Engineer: The target is a bacterial catechol 2,3-dioxygenase-like lactoylglutathione lyase family enzyme.

Its sequence is: MLGNANATPMIAVEELDRARRFYTDVLGAREVGSVGEEVVNLQTGDTRFDIYRSQYAGTNKATALTFSVDDVEAEAAELKGKGIAFEHYDMDGLERQGDVYVAEGMKTAWFKDPDGNILSLIEG

The starting minibinder is: NNGGGEARADFDIMVNITIQLLELLIEDKTALYERRIADGESDAAINEVRDSIKRLKALLARYLAMQ

Analyst: All structures and binding outcomes here are computed predictions, untested by experiment.

Engineer: What does N to D at position 2, in the binder's first helix, do?

Analyst: The candidate ranks about the same, so the starting design remains the template, the one each mutation is made on. Neither side chain keeps a steady contact with the target.

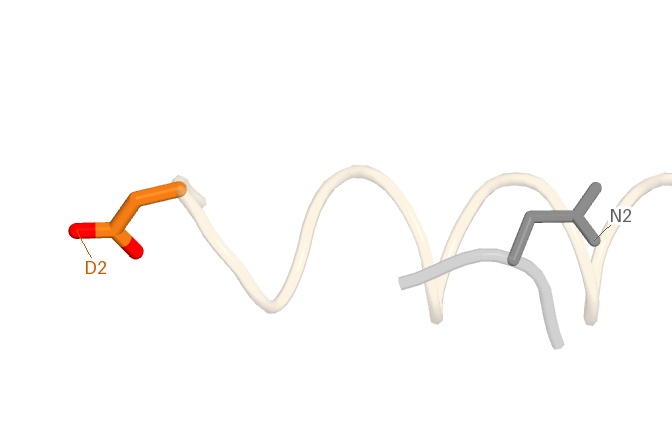
N to D at position 2, with the old binder overlaid on the new pose; old side chains are gray, new ones orange and target residues blue, though none is near enough to appear here. The close-ups each come from a single predicted structure, whose polar contacts are dashed; the text counts only contacts that most of the models share.

Engineer: And L to F at position 21, further along that helix?

Analyst: The modelled interaction gets much stronger, and this becomes the template. L21 rests against target M106, T108 and W110. F21 keeps those and also reaches L94, A103 and I122, so the larger ring probably fills this mostly hydrophobic patch better. Binder N16 and I17 also settle against target A62, and N16 gains a hydrogen bond to the backbone of target K61.

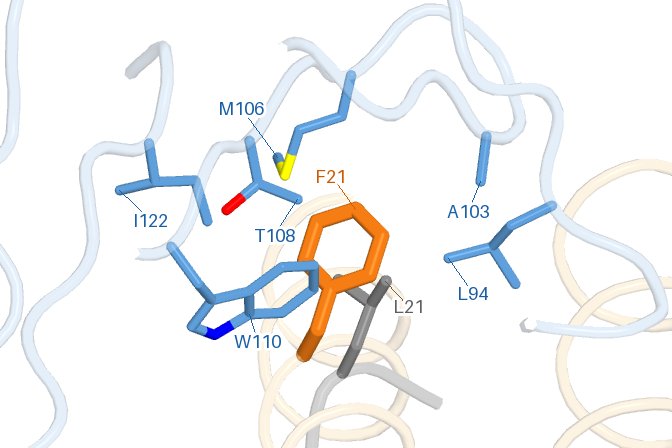
L to F at position 21, among target L94, A103, M106, T108, W110 and I122.

Engineer: What about I to W at position 17, also in the first helix?

Analyst: It ranks far worse, so I17 stays. The isoleucine nestles among target A62, Y89, M91, W110 and I118. With tryptophan, the model cannot place the binder reliably, which suggests there is too little room for so large a ring.

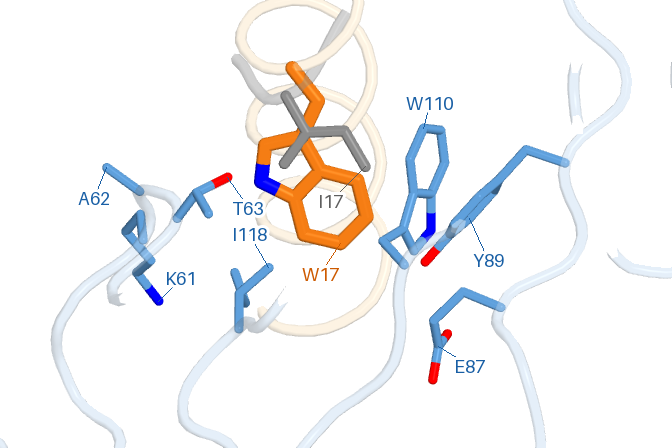
I to W at position 17, with target residues including A62, Y89, W110 and I118.

Engineer: How does D to F at position 28, late in the first helix, fare?

Analyst: The ranking is essentially unchanged, and the template keeps D28. Either side chain lies against target M106, and the ring finds no additional partner.

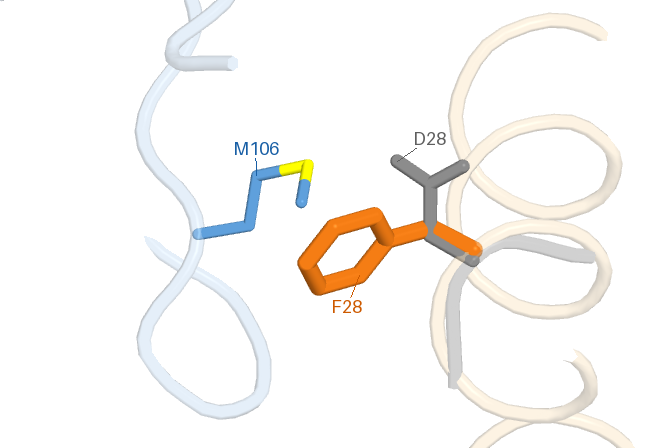
D to F at position 28, beside target M106.

Engineer: And E to Q at position 23, in the same helix?

Analyst: The modelled interface holds level, so the mutation is not kept. Neither residue engages the target consistently, which may be why removing the charge matters little.

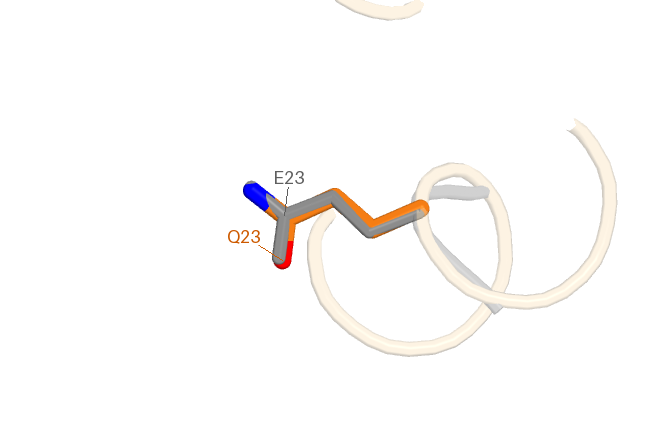
E to Q at position 23, with no target residue close enough to show.

Engineer: In the second helix, what does S to Y at position 52 do?

Analyst: That candidate is predicted to bind far more weakly and is dropped. S52 hydrogen-bonds to target E104, whereas tyrosine only grazes A103 and E104. Binder N16, I17 and Q20 also lose their packing against target A62. The bulky ring may shift the whole binder where a small hydroxyl fits comfortably.

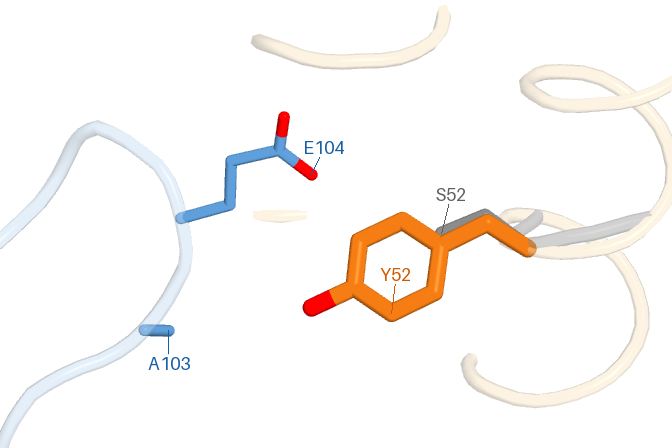
S to Y at position 52, near target A103 and E104, with the old binder overlaid on the new pose.

Engineer: What happens with F to Y at position 21?

Analyst: The modelled interface deteriorates, so F21 stays. Tyrosine retains target L94, T108 and W110 and picks up M91 and Y101, but loses A103, M106 and I122. Its hydroxyl probably suits this greasy site poorly and repositions the ring. Among other shifts, binder K29 trades a backbone hydrogen bond with target E104 for a salt bridge, and binder Y63 stops packing against target D92.

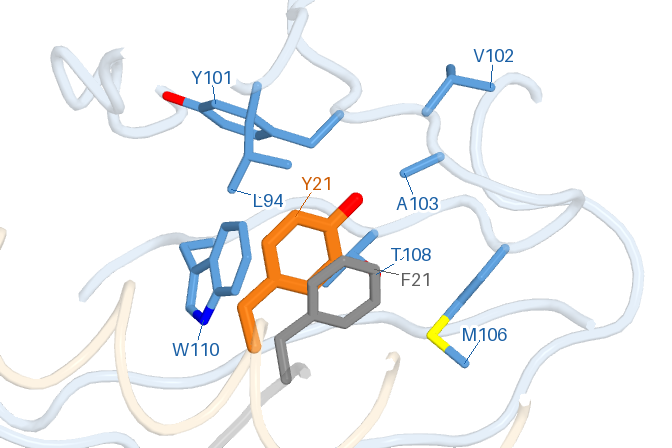
F to Y at position 21, with target residues including L94, Y101, M106, T108 and W110.

Engineer: And I to Q at position 13, in the first helix?

Analyst: By the model, it is less likely to bind, and I13 is retained. Isoleucine sits against target K61, Y89 and I118. Glutamine still touches Y89 and I118 and forms hydrogen bonds to target Y89 and K112. However, it gives up K61, and binder N16 loses its bond to that residue's backbone. The new polar bonds apparently do not repay those losses.

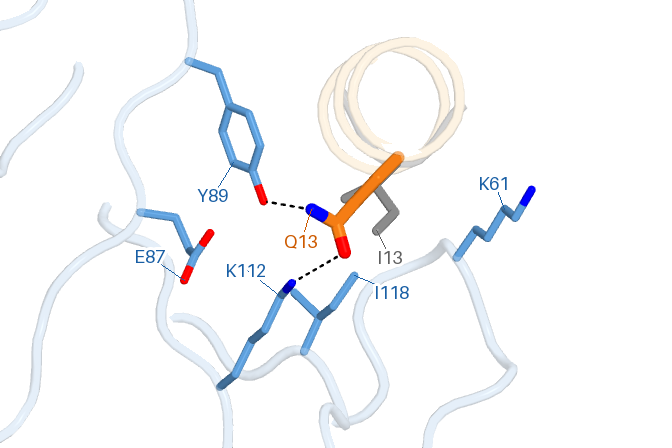
I to Q at position 13, among target K61, E87, Y89, K112 and I118.

Engineer: What about I to D at position 13?

Analyst: This ranks far worse and is set aside. No dependable binding pose emerges, so there are no new contacts to compare. Taken with the glutamine result, it suggests the site prefers a hydrophobic side chain and tolerates a short, charged one especially badly.

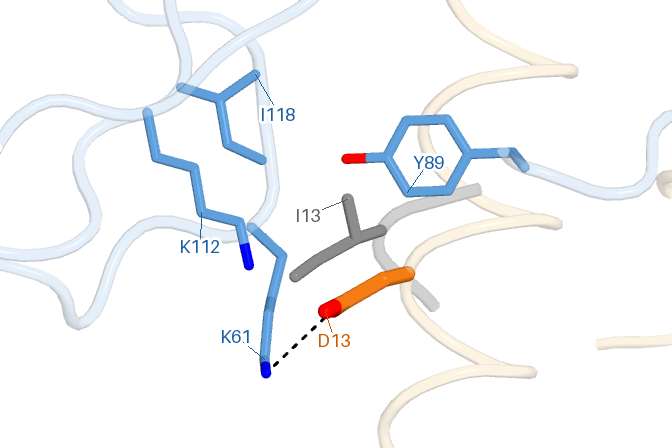
I to D at position 13, with target K61, Y89, K112 and I118.

Engineer: A helical turn earlier, how does D to R at position 10 do?

Analyst: The candidate is predicted to bind more tightly and becomes the template. D10 hardly reaches target Y89. Arginine lies against that ring, forms a salt bridge with target E87 and hydrogen-bonds to the backbone of target H88. Both its length and its positive charge seem to suit this loop.

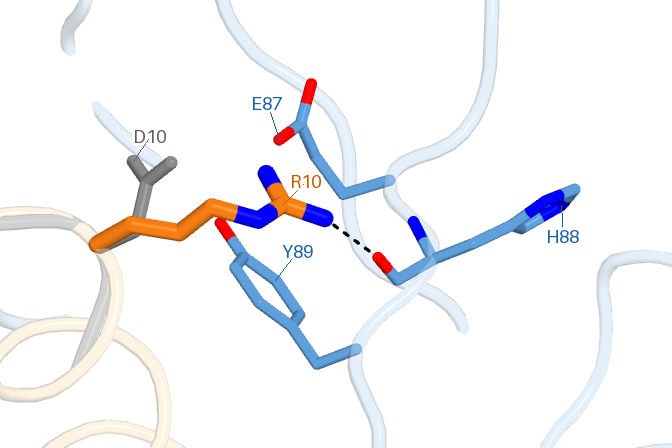
D to R at position 10, beside target E87, H88 and Y89.

Engineer: And R to Y at position 55, in the second helix?

Analyst: The modelled interaction gets weaker, so R55 stays. Its salt bridge with target E104 gives way to a hydrogen bond from tyrosine to the backbone of target G93. The charge pairing appears to be worth more.

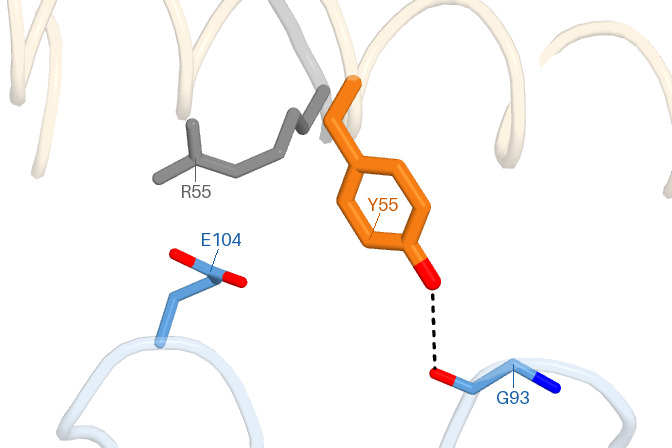
R to Y at position 55, with target G93 and E104.

Engineer: What does D to F at position 28 do now that the template carries R10?

Analyst: It ranks about level and is not adopted. D28 only brushes target M106 here. Phenylalanine makes fuller contact with it but reaches nothing else.

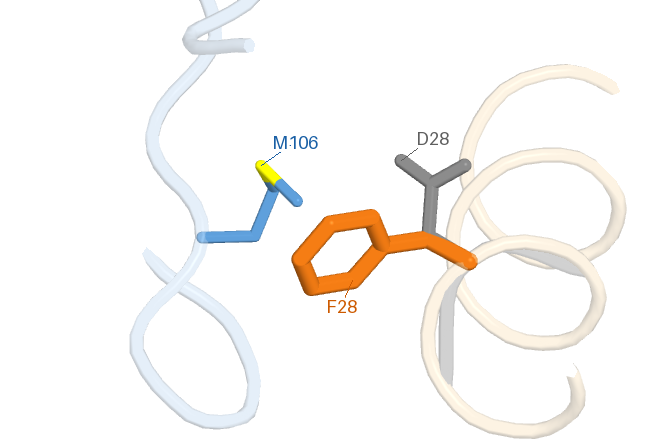
D to F at position 28 on the R10 template, beside target M106.

Engineer: How about R to W at position 10?

Analyst: The modelled interface deteriorates sharply, and R10 is kept. Tryptophan leans on target Y89 and D90, but the salt bridge to E87 and the backbone bond to H88 are gone. Bulk alone seems a poor substitute for those polar contacts.

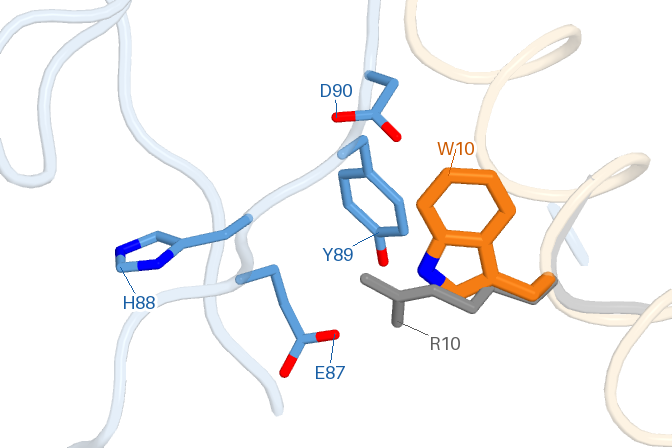
R to W at position 10, with target E87, H88, Y89 and D90.

Engineer: And I to V at position 17?

Analyst: Predicted binding is weaker, so the template keeps I17. Valine, a carbon smaller, holds on to target Y89, W110 and I118 but no longer reaches A62 or M91. Since tryptophan also does poorly, the site appears to need a close match in size.

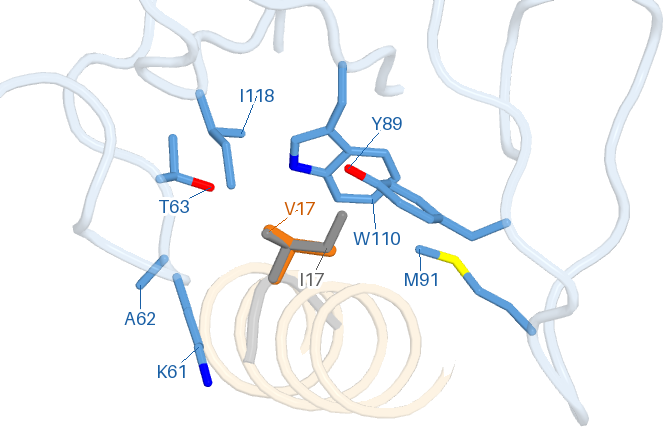
I to V at position 17, with target residues including A62, Y89, M91, W110 and I118.

Engineer: What comes of F to R at position 11, in the first helix?

Analyst: By the model, the candidate is about as likely to bind, and the template is unchanged. Neither the ring nor the charged side chain makes lasting contact with the target.

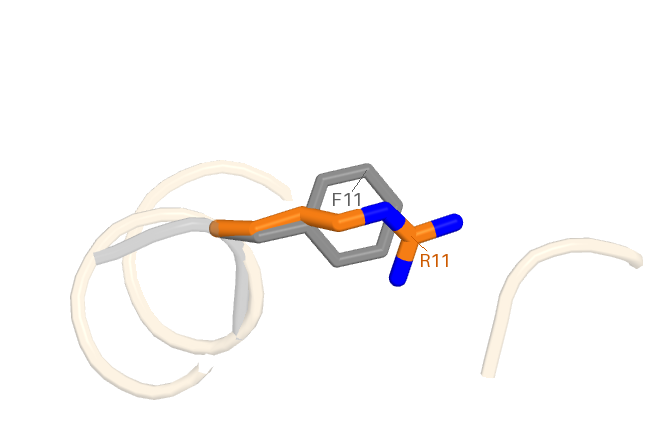
F to R at position 11, with no target residue near enough to draw.

Engineer: And L to F at position 56, in the second helix?

Analyst: It ranks worse, so L56 remains. Both residues touch target E104, and the differences lie elsewhere. Binder T18, F21 and L22 gain contacts with target M91, Y101 and L94, respectively. Meanwhile, binder I17 and Q20 lose target A62, and Q20 loses its bond to the backbone of target T63. The larger ring may tilt the binder away from that loop.

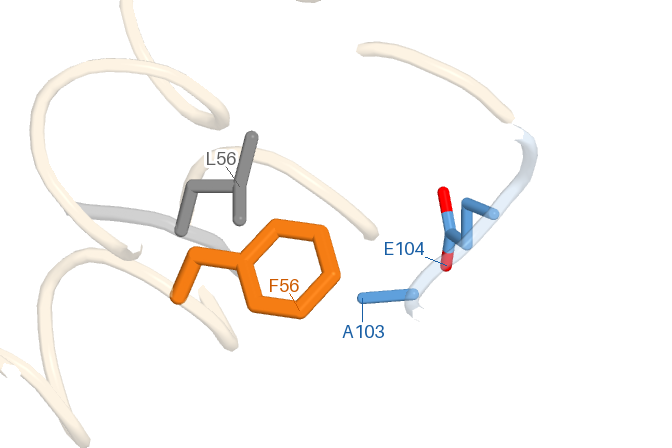
L to F at position 56, beside target A103 and E104.

Engineer: Back in the first helix, what does L to A at position 25 do?

Analyst: The modelled interface improves, making this the template. Leucine touches target A103 and M106, and alanine keeps only M106. But binder F21 now reaches target K107, binder R55 lies against target E104, and binder L56 meets target A103. Trimming the side chain plausibly lets its neighbours seat more closely.

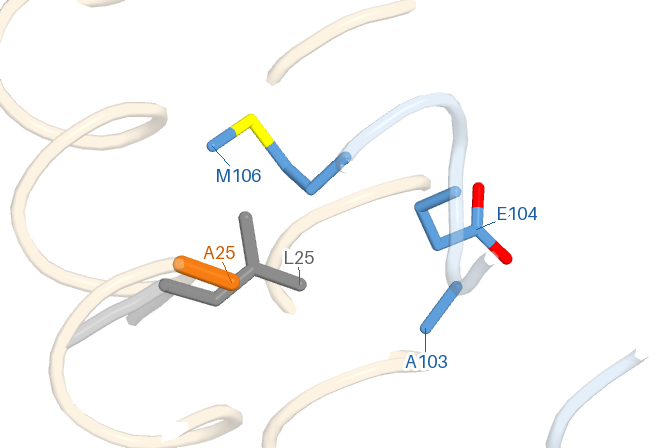
L to A at position 25, with target A103, E104 and M106.

Engineer: And D to F at position 28, with A25 in place?

Analyst: The modelled interaction gets stronger, and the mutation is kept. D28 touches only target M106, while F28 now extends to I122 and G124 as well. This mutation makes no clear difference on the templates with L25, so the smaller residue a turn away probably lets the ring reach further across the target.

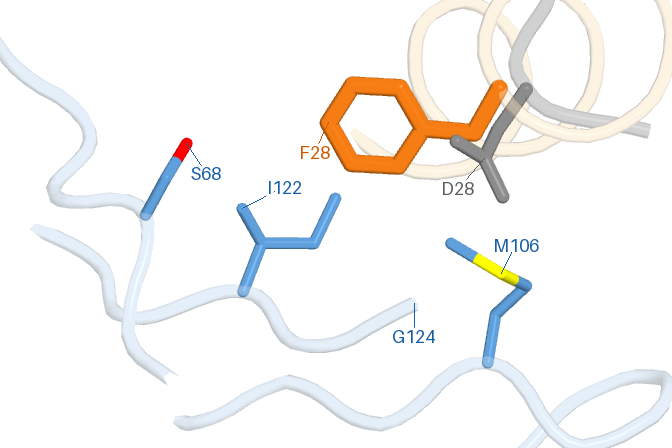
D to F at position 28 on the A25 template, with target S68, M106, I122 and G124.

Engineer: Which design is best overall?

Analyst: This last one, which ranks far better than the start and has a confidently predicted interface. It carries D to R at position 10, L to F at position 21, L to A at position 25 and D to F at position 28.

Its sequence is: NNGGGEARARFDIMVNITIQFLELAIEFKTALYERRIADGESDAAINEVRDSIKRLKALLARYLAMQ

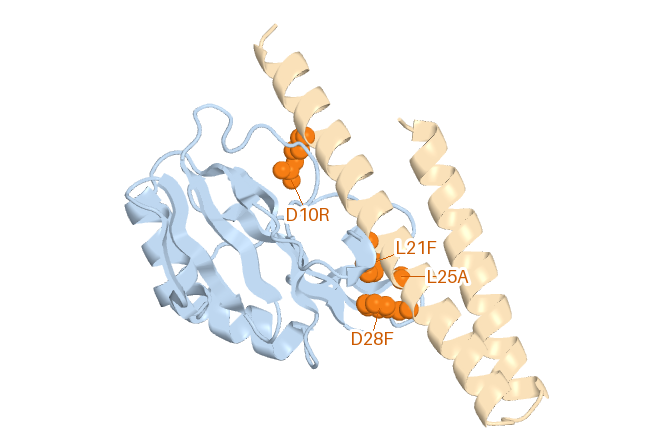
The final complex, with the target pale blue, the binder pale orange and the side chains that differ from the start as orange spheres.

Engineer: What does this target want from a binder?

Analyst: The predictions favor a closely fitted hydrophobic face on the first helix. That means isoleucine at positions 13 and 17 against target Y89 and I118, and phenylalanine at 21 against target M106, T108 and W110. Alanine is favored at 25, and alongside it, phenylalanine at 28.

Around that core, they favor polar contacts with the target's loops. Binder R10 bonds to the backbone of target H88, although its salt bridge to E87 does not appear in the final model. Binder N16 and Q20 hold target K61 to T63, while binder S52 and R55 offer a small hydroxyl and a positive charge to target E104.

They disfavor polar replacements at 13, a much larger or a smaller residue at 17, a ring hydroxyl at 21, and bulky aromatics at 10, 52, 55 and 56. The mutations at 2, 11 and 23, which lack steady target contacts, leave predicted binding much as it is.